# Reading an antibody Fv interface with Staphylococcus aureus MW0995

The starting design was an antibody Fv lying across a mostly helical surface of UPF0358 protein MW0995 from Staphylococcus aureus. Its heavy chain followed the target's last helix, while its light chain reached from a neighbouring helix to the C-terminal tail. All structures and binding outcomes here were predicted by computer rather than measured.

Target sequence: MAKQATMKNAALKQLTKDADEILHLIKVQLDNLTLPSCPLYEEVLDTQMFGLQKEVDFAVKLGLVDREDGKQIMLRLEKELSKLHEAFTLV

Starting design: VH: QVQLVQSGAEVKKPGASVKVSCKASGYTFTDYTMHWVRQAPGQGLEWVGWISPDFGDTFYAQKFRGRVTMTRDTSISTAYMELSRLRSDDTAVYYCARGYLDTLYSSGVLGPWGRGTLVTVSS VL: QAVLTQPPSVSGAPGQRVTISCTGSSSKIGRRNLFHWYQQLPGTAPKLLIYENNERPSGVPDRFSGSKSGTSASLAITGLQAEDEADYYCQSSRRFYRFVVFGGGTQLTVL

Folding the sequences together gives this model.
């Protein structure tokens, strides 16, 4: 019981940290929108998001992270990525 | 059976607001994003935005920012889209469309769709 | 400048094959973008036809197929039937992005 709660807290903390690192990369690109779009940078972001999705999937399947917390972690990043994608697709 | 039942047609004057509802059934409402898409007469599809029903987070297409508000009531599995300061070129059928996949595995794929709500803006 | 360009119309005879193109702007559509297709019959809501380039939802016949080449996509309809007369929209997205972009639509006429 106490060990399970401690493991869940540690898992959520680690996932949040990993998500914050990706969020930083997204915000750096958002702050530099006057620079030409860099396809390699977007591929790095896509790869990082895929990795995070796999971590979240694993943690949720093992019961270490609640489904709702996993959704919130992903949604927070996806919202910021949507802003970035919109900035590149507007005419 | 998944169903999205939208509110009835509305006729509004320029400057007014309209609030369209979309009641969901046949699935876990909070597991799927809800999108709104409009279609002016004889025109193509135009995405308005989405709402995450579990958290209330929204993202609006830039064209509609400042005029659109999306909300939901999870107790009755209903999503809402309110558009303010209406103009004649807001005349359109407004669709709700559920995200096809669970929000945990997100993509921008849409379906099922509601039948649409005709909003007519005329002076 | 359009992000996704579709021909305004295409036509075909019953039993024939038609294709509908969806050309992505190379500056705005990357190689990891996914393509989805919607069918809109006259007077009805759109219906998901193809998702993630080539996947069919349950209930969509296998005479409808999708493909992707680079930053562009194509919808193929074989064995064309009168009830296929509709408007077809492509959409593009990426995994983890919920920003939605539609093509302008293609009116399919069955002769």
């Amino acid at each position: 019981m106490a060990k399970q709660a401690t493991m869940k807290n540690a898992a959520l903390k680690q996932l949040t940290k990993d998500a914050d690192e990706i969020l930083h990369l997204i915000k750096v690109q958002l702050d530099n929108l006057t620079l030409p779009s860099c396809p390699l940078y977007e591929e790095v972001l896509d790869t990082q998001m895929f990795g995070l999705q796999k971590e979240v999937d694993f943690a949720v399947k093992l019961g270490l992270v609640d489904r709702e917390d996993g959704k919130q972690i992903m949604l927070r990043l996806e919202k910021e990525l949507s802003k970035l994608h919109e900035a590149f697709t507007l005419v | 059976q998944v169903q999205l039942v939208q509110s009835g047609a509305e006729v509004k004057k320029p400057g007014a607001s309209v609030k369209v509802s979309c009641k969901a059934s046949g699935y876990t409402f909070t597991d799927y994003t809800m999108h709104w898409v409009r279609q002016a007469p004889g025109q193509g599809l135009e995405w308005v935005g989405w709402i995450s029903p579990d958290f209330g987070d929204t993202f609006y297409a830039q064209k509609f920012r400042g005029r659109v508000t999306m909300t939901r009531d999870t107790s009755i599995s209903t999503a809402y889209m309110e558009l303010s300061r209406l103009r004649s070129d807001d005349t359109a059928v407004y669709y709700c469309a559920r995200g096809y996949l669970d929000t945990l595995y997100s993509s921008g794929v849409l379906g099922p769709w509601g039948r649409g709500t005709l909003v007519t803006v005329s002076s | 400048q359009a992000v996704l360009t579709q021909p305004p119309s295409v036509s075909g005879a019953p039993g024939q094959r038609v294709t509908i193109s969806c050309t992505g702007s190379s500056s705005k559509i990357g190689r990891r973008n996914l393509f989805h297709w919607y069918q809109q019959l006259p007077g009805t809501a759109p219906k998901l036809l193809i998702y993630e380039n080539n996947e069919r939802p349950s209930g969509v016949p296998d005479r409808f197929s999708g493909s992707k080449s680079g930053t562009s996509a194509s919808l193929a309809i074989t064995g064309l039937q009168a009830e296929d007369e509709a408007d077809y929209y492509c959409q593009s997205s990426r995994r983890f992005y919920r920003f939605v972009v539609f093509g302008g639509g293609t009116q399919l006429t069955v002769l």

Numbering is sequential along each chain and follows no antibody scheme. Antibody residues are marked heavy or light, and all others belong to the target.

At the start, heavy CDR-H1 and CDR-H3 met target Arg67 and Lys71, and CDR-H2 covered Leu75. Light Arg32 and light Arg94 faced an acidic patch around target Asp46, while light Phe96 rested against Met49, Phe50 and Gln53.

## The basic patch and the CDR-L3 tip

Design 1, heavy p.Asp31Arg/p.Thr33Asp/p.Asp54Thr with light p.Tyr97Ile, scored far above the start and became the current lead. Heavy Asp31 had formed salt bridges with target Arg67 and Lys71, but both it and heavy Asp54 sat near the negatively charged Glu68. Now heavy Asp33 paired with Lys71, and neutral heavy Thr54 lay against Glu68. Heavy Arg31 touched Arg67 despite their like charges, and light Ile97 kept the tyrosine's contacts with Leu81 and His85. Engaging Lys71 with less repulsion from Glu68 plausibly helped, although no mutation was tested alone.

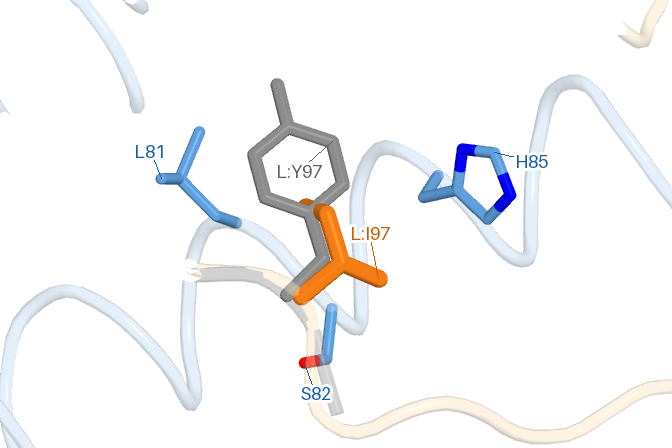
Light p.Tyr97Ile beside target Leu81, Ser82 and His85, with the old side chain gray, the new one orange and target residues blue. Dashes in these pictures mark polar contacts in a single prediction; the description keeps to bonds found in a majority of the models.

Design 2, light p.Lys28Gln/p.Arg95Ala/p.Phe96Leu, was predicted to impair binding relative to the current lead. Light Ala95 gave up the arginine's salt bridge to target Asp46 and its contact with Phe50. Light Leu96 still reached Met49 and Gln53, but no longer Phe50 or Met74. Light Gln28 added a hydrogen bond to the Thr89 backbone, apparently too little to offset the lost charge pairing and hydrophobic coverage.

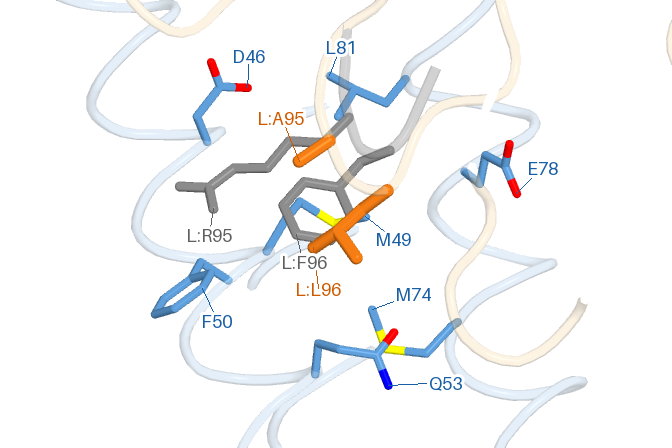
Light p.Arg95Ala/p.Phe96Leu near target Asp46, Met49, Phe50 and Met74.

Design 3 combined heavy p.Asp102Gln/p.Leu104Thr with light p.Arg94His and scored below the current lead. Heavy Gln102 still touched target Arg67, without the aspartate's salt bridge. Heavy Thr104 left Arg67 and Lys71 for Val56 and a hydrogen bond to Asp57. Light His94 replaced salt bridges to Glu42 and Asp46 with a hydrogen bond to Asp46 and a contact with His85. Giving up ion pairs on both chains was a likely cost.

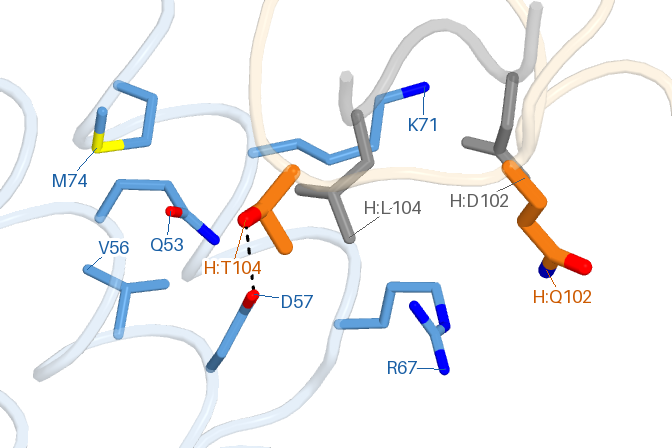
Heavy p.Asp102Gln/p.Leu104Thr with target Val56, Asp57, Arg67 and Lys71.

In design 4, heavy p.Asp102Gly/p.Thr103Trp and light p.Lys28Gln/p.Phe96Arg were together predicted to be strongly deleterious. Heavy Gly102 lost the bridge to target Arg67, while heavy Trp103 met Lys71 just as the threonine had. Light Gln28 again bonded to the Thr89 backbone. Light Arg96 found polar partners in Gln53 and Glu78 but abandoned Met49, Phe50 and Met74, nonpolar side chains that probably suited a ring better than a charge.

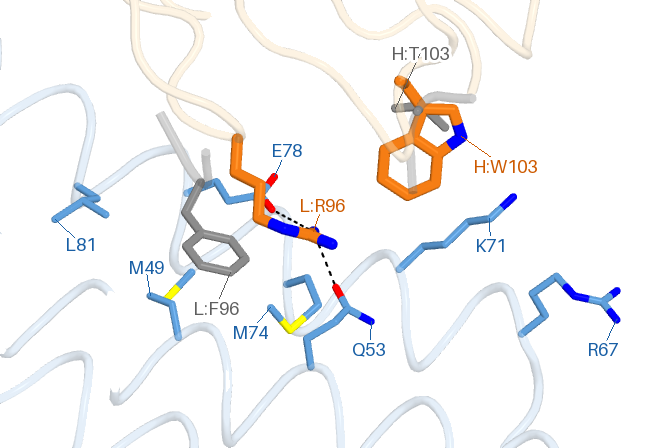
Light p.Phe96Arg and heavy p.Thr103Trp among target Gln53, Lys71, Met74 and Glu78.

Design 5, heavy p.Arg31Glu/p.Asp102Pro/p.Thr103Gly with light p.Ile97Tyr, scored far below the current lead. Heavy Glu31 gained a salt bridge to target Arg67 but put negative charge back beside Glu68. Heavy Pro102 lost the existing Arg67 bridge, and heavy Gly103 left Lys71 and only grazed Glu78. Light Tyr97 kept the same partners as isoleucine, so the contacts pointed more toward the heavy chain, where proline and glycine could also have altered the loop's shape.

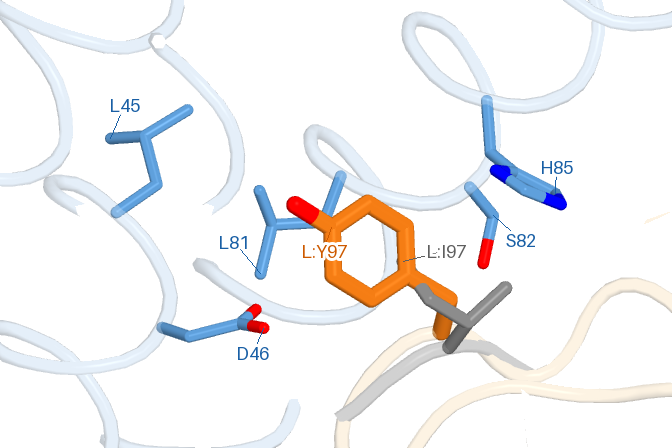
Light p.Ile97Tyr near target Leu45, Asp46, Leu81 and His85.

## CDR-H2 and CDR-L3 along the last helix

Design 6 carried heavy p.Thr54His/p.Asp57Tyr and light p.Phe96Arg, and was predicted to impair binding severely. Heavy His54 stayed against target Glu68, and heavy Tyr57 extended its reach from Leu75 to Arg76. Light Arg96 once more traded Met49, Phe50 and Met74 for a salt bridge to Glu78. Seeing this exchange with different accompanying mutations strengthened the suspicion that it was unfavorable.

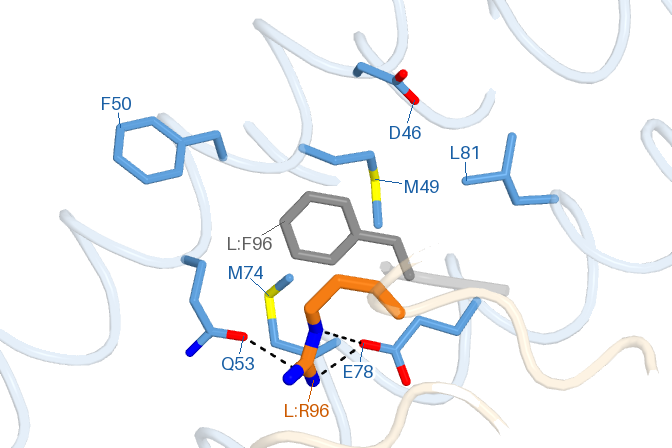
Light p.Phe96Arg with target Met49, Phe50, Gln53 and Glu78.

Design 7, heavy p.Arg31Tyr/p.Thr58Asn with light p.Arg98Glu, probably scored below the current lead, though the difference was uncertain. Heavy Tyr31 stayed on target Arg67, while heavy Asn58 lost a backbone hydrogen bond to Lys79. Light Arg98 had touched Leu75, paired with Glu78 and bonded through its backbone to Ser82. Glutamate there kept none of these and faced Glu78 with a like charge, a plausible penalty.

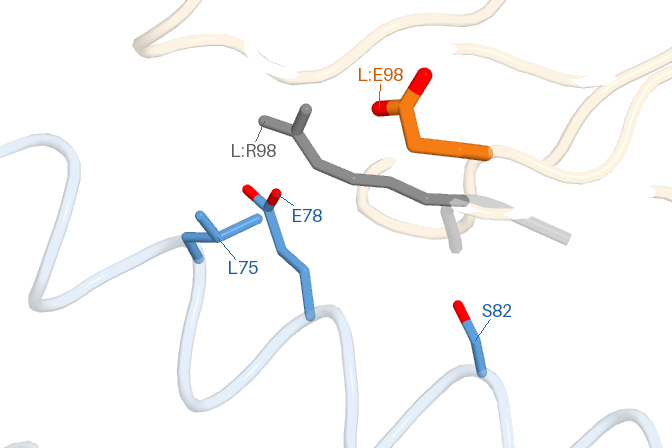
Light p.Arg98Glu beside target Leu75, Glu78 and Ser82.

## CDR-L1 and the surface around Phe50

Design 8, the single mutation light p.Gly30Ser, was predicted to be beneficial and became the current lead. Neither residue made a lasting target contact. Elsewhere, heavy Phe55 picked up target Leu75 and heavy Leu104 picked up Val60, while light Arg95 lost its bridge to Asp46. Serine may have restricted the loop's flexibility, but the contacts did not clearly explain the gain.

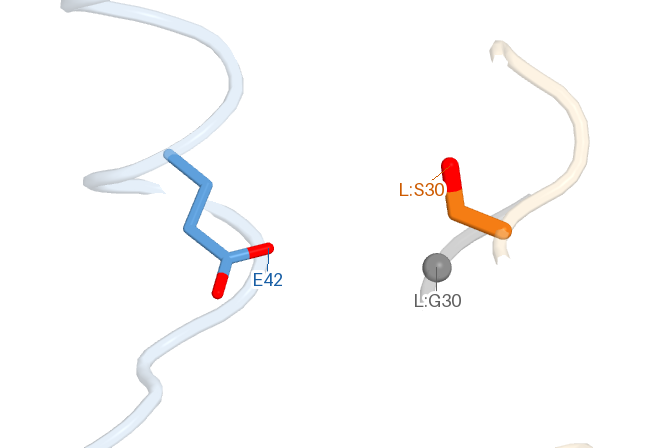
Light p.Gly30Ser shown with target Glu42.

Design 9, heavy p.Ser52Val/p.Thr103Ser with light p.Phe96Tyr, scored below this new lead. Heavy Val52 and heavy Ser103 turned glancing contacts with target Leu75 and Lys71, respectively, into firmer ones. However, light Tyr96 covered Met49, Phe50 and Gln53 without reaching Met74 or Glu78, and heavy Asp33 lost its bridge to Lys71. Either loss might have outweighed the added contact.

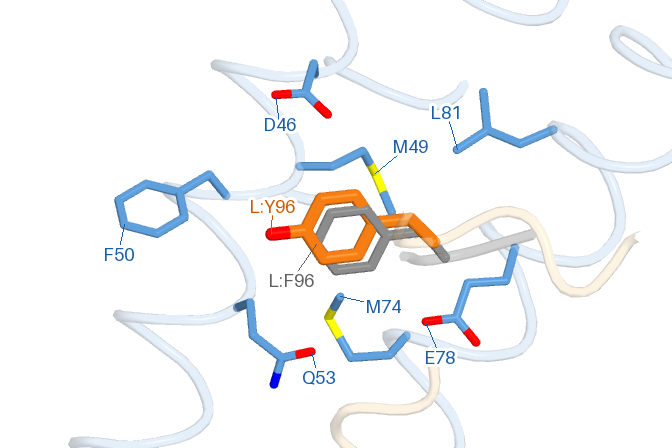
Light p.Phe96Tyr among target Met49, Phe50, Gln53 and Met74.

Design 10 brought together heavy p.Gly99Asp and light p.Phe96Tyr/p.Ile97Tyr, a set predicted to be neutral and not carried forward. Heavy position 99 had no stable target contact before or after. Light Tyr96 kept Met49, Phe50 and Met74 and hydrogen-bonded to Gln53, though it lost Glu78. Light Tyr97 remained against Leu81 and His85, so both tyrosines seemed tolerable in this setting.

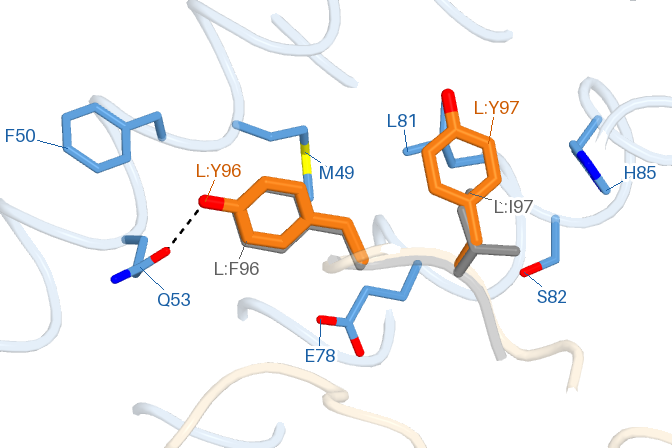
Light p.Phe96Tyr/p.Ile97Tyr near target Phe50, Gln53, Leu81 and His85.

Design 11 paired light p.Phe96Tyr/p.Ile97Tyr with heavy p.Arg31Asp and scored far below the current lead. Heavy Asp31 bridged to target Arg67 and Lys71, but heavy Asp33 lost its own Lys71 bridge, and light Tyr96 retained only Met49 and Phe50. Light Tyr97 kept its usual partners. Comparison with design 10 cast suspicion on heavy Asp31, perhaps as a competitor for Lys71, although those designs also differed at heavy position 99.

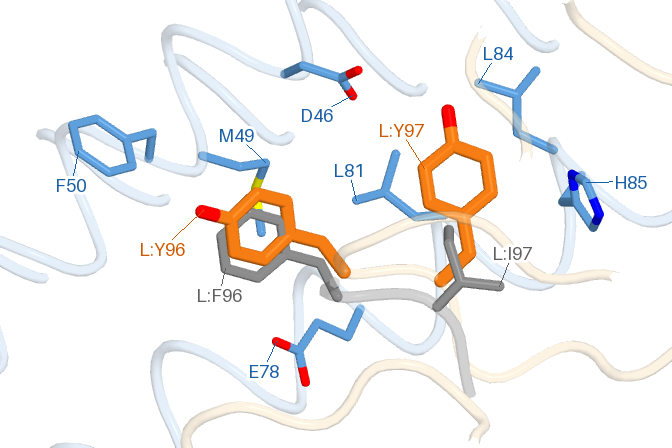
Light p.Phe96Tyr/p.Ile97Tyr with target Met49, Phe50, Leu81 and His85.

## The acidic patch and the light-chain loops

In design 12, light p.Arg32Gly alone was predicted to be strongly deleterious. The arginine had lain against target Glu43 and Asp46 and formed salt bridges with both, whereas glycine held no contact. The bridge from heavy Asp33 to Lys71 also disappeared. Here the cost belonged to one mutation, most likely because it removed a long, positive side chain from an acidic surface.

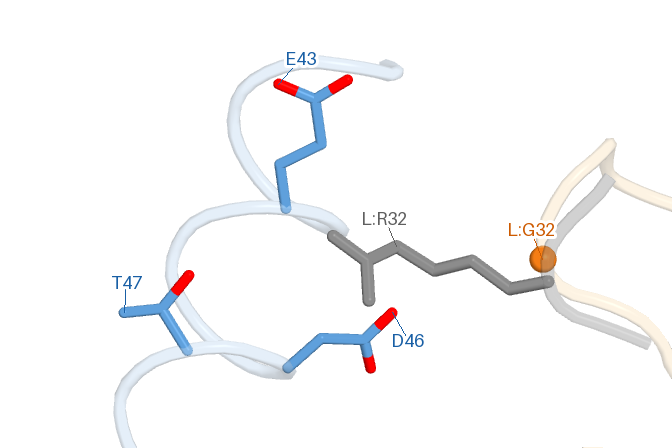
Light p.Arg32Gly beside target Glu43, Asp46 and Thr47.

Design 13, heavy p.Arg31Met with light p.Phe96Asn/p.Phe99Val, scored far below the current lead. Heavy Met31 stayed on target Arg67 but lost the backbone hydrogen bond to Lys71. Light Asn96 hydrogen-bonded to Gln53 and Glu78 while releasing Phe50 and Met74. Light Val99 kept Ser82 and His85 but fell short of Glu86 and Val91. The smaller side chains apparently could not replace the coverage of the rings.

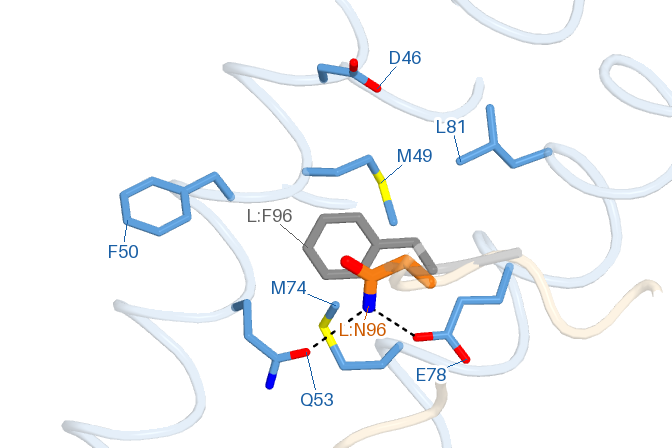
Light p.Phe96Asn among target Phe50, Gln53, Met74 and Glu78.

Design 14, light p.Glu55Gln/p.Phe96Tyr/p.Val100Ser, was predicted to improve binding and became the current lead. Light Tyr96 preserved the phenylalanine's contacts with target Met49, Phe50, Gln53, Met74 and Glu78, and added a hydrogen bond to Gln53. Light positions 55 and 100 made no sustained target contact before or after, but could have influenced how the loops sat. Given its mixed earlier results, tyrosine could not take sole credit.

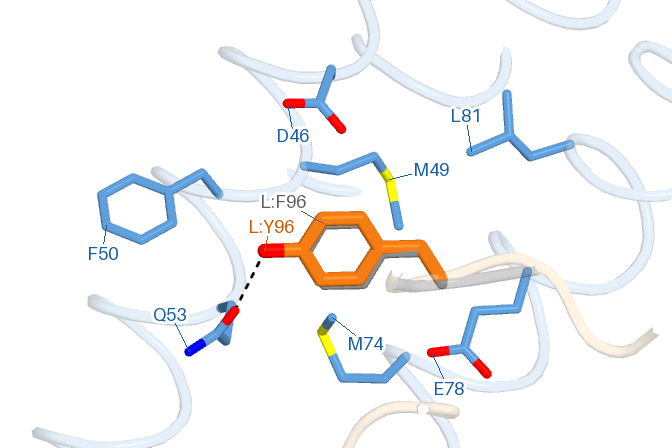
Light p.Phe96Tyr with target Met49, Phe50, Gln53, Met74 and Glu78.

## The whole interface

Design 14 was the best overall and scored far above the start, with a confidently predicted interface. It carried heavy p.Asp31Arg/p.Thr33Asp/p.Asp54Thr and light p.Gly30Ser/p.Glu55Gln/p.Phe96Tyr/p.Tyr97Ile/p.Val100Ser.

Final design: VH: QVQLVQSGAEVKKPGASVKVSCKASGYTFTRYDMHWVRQAPGQGLEWVGWISPTFGDTFYAQKFRGRVTMTRDTSISTAYMELSRLRSDDTAVYYCARGYLDTLYSSGVLGPWGRGTLVTVSS VL: QAVLTQPPSVSGAPGQRVTISCTGSSSKISRRNLFHWYQQLPGTAPKLLIYENNQRPSGVPDRFSGSKSGTSASLAITGLQAEDEADYYCQSSRRYIRFSVFGGGTQLTVL

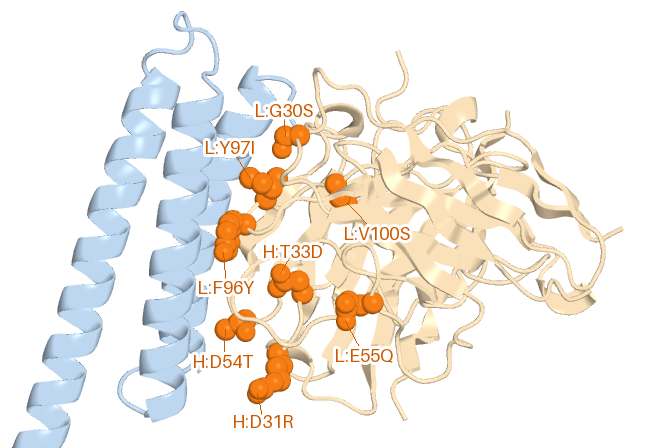
The final complex, with the target pale blue, the antibody pale orange and side chains that differ from the start as orange spheres.

The predictions favored a binder that matched charge on both sides of a hydrophobic centre. Arginines at light positions 32 and 94 suited target Glu42, Glu43 and Asp46, while aspartates at heavy positions 33 and 102 suited Lys71 and Arg67. In between, light position 96 did best as phenylalanine, or as a tyrosine that kept the full reach across Met49, Phe50 and Met74. Light Ile97 and light Phe99 covered the helix around His85, and heavy Trp50 and heavy Phe55 covered Leu75. Only light Arg32 and light Ser30 were supported by single mutations, so the other preferences remained inferences.

The predictions disfavored designs with an acid at heavy position 31, no aspartate at heavy position 102, a nonaromatic residue at light position 96, or fewer arginines facing the acidic patch. An acid at light position 98, beside target Glu78, was probably unfavorable too. A new salt bridge or hydrogen bond generally did not pay when existing ion pairs or aromatic contacts were lost along the way.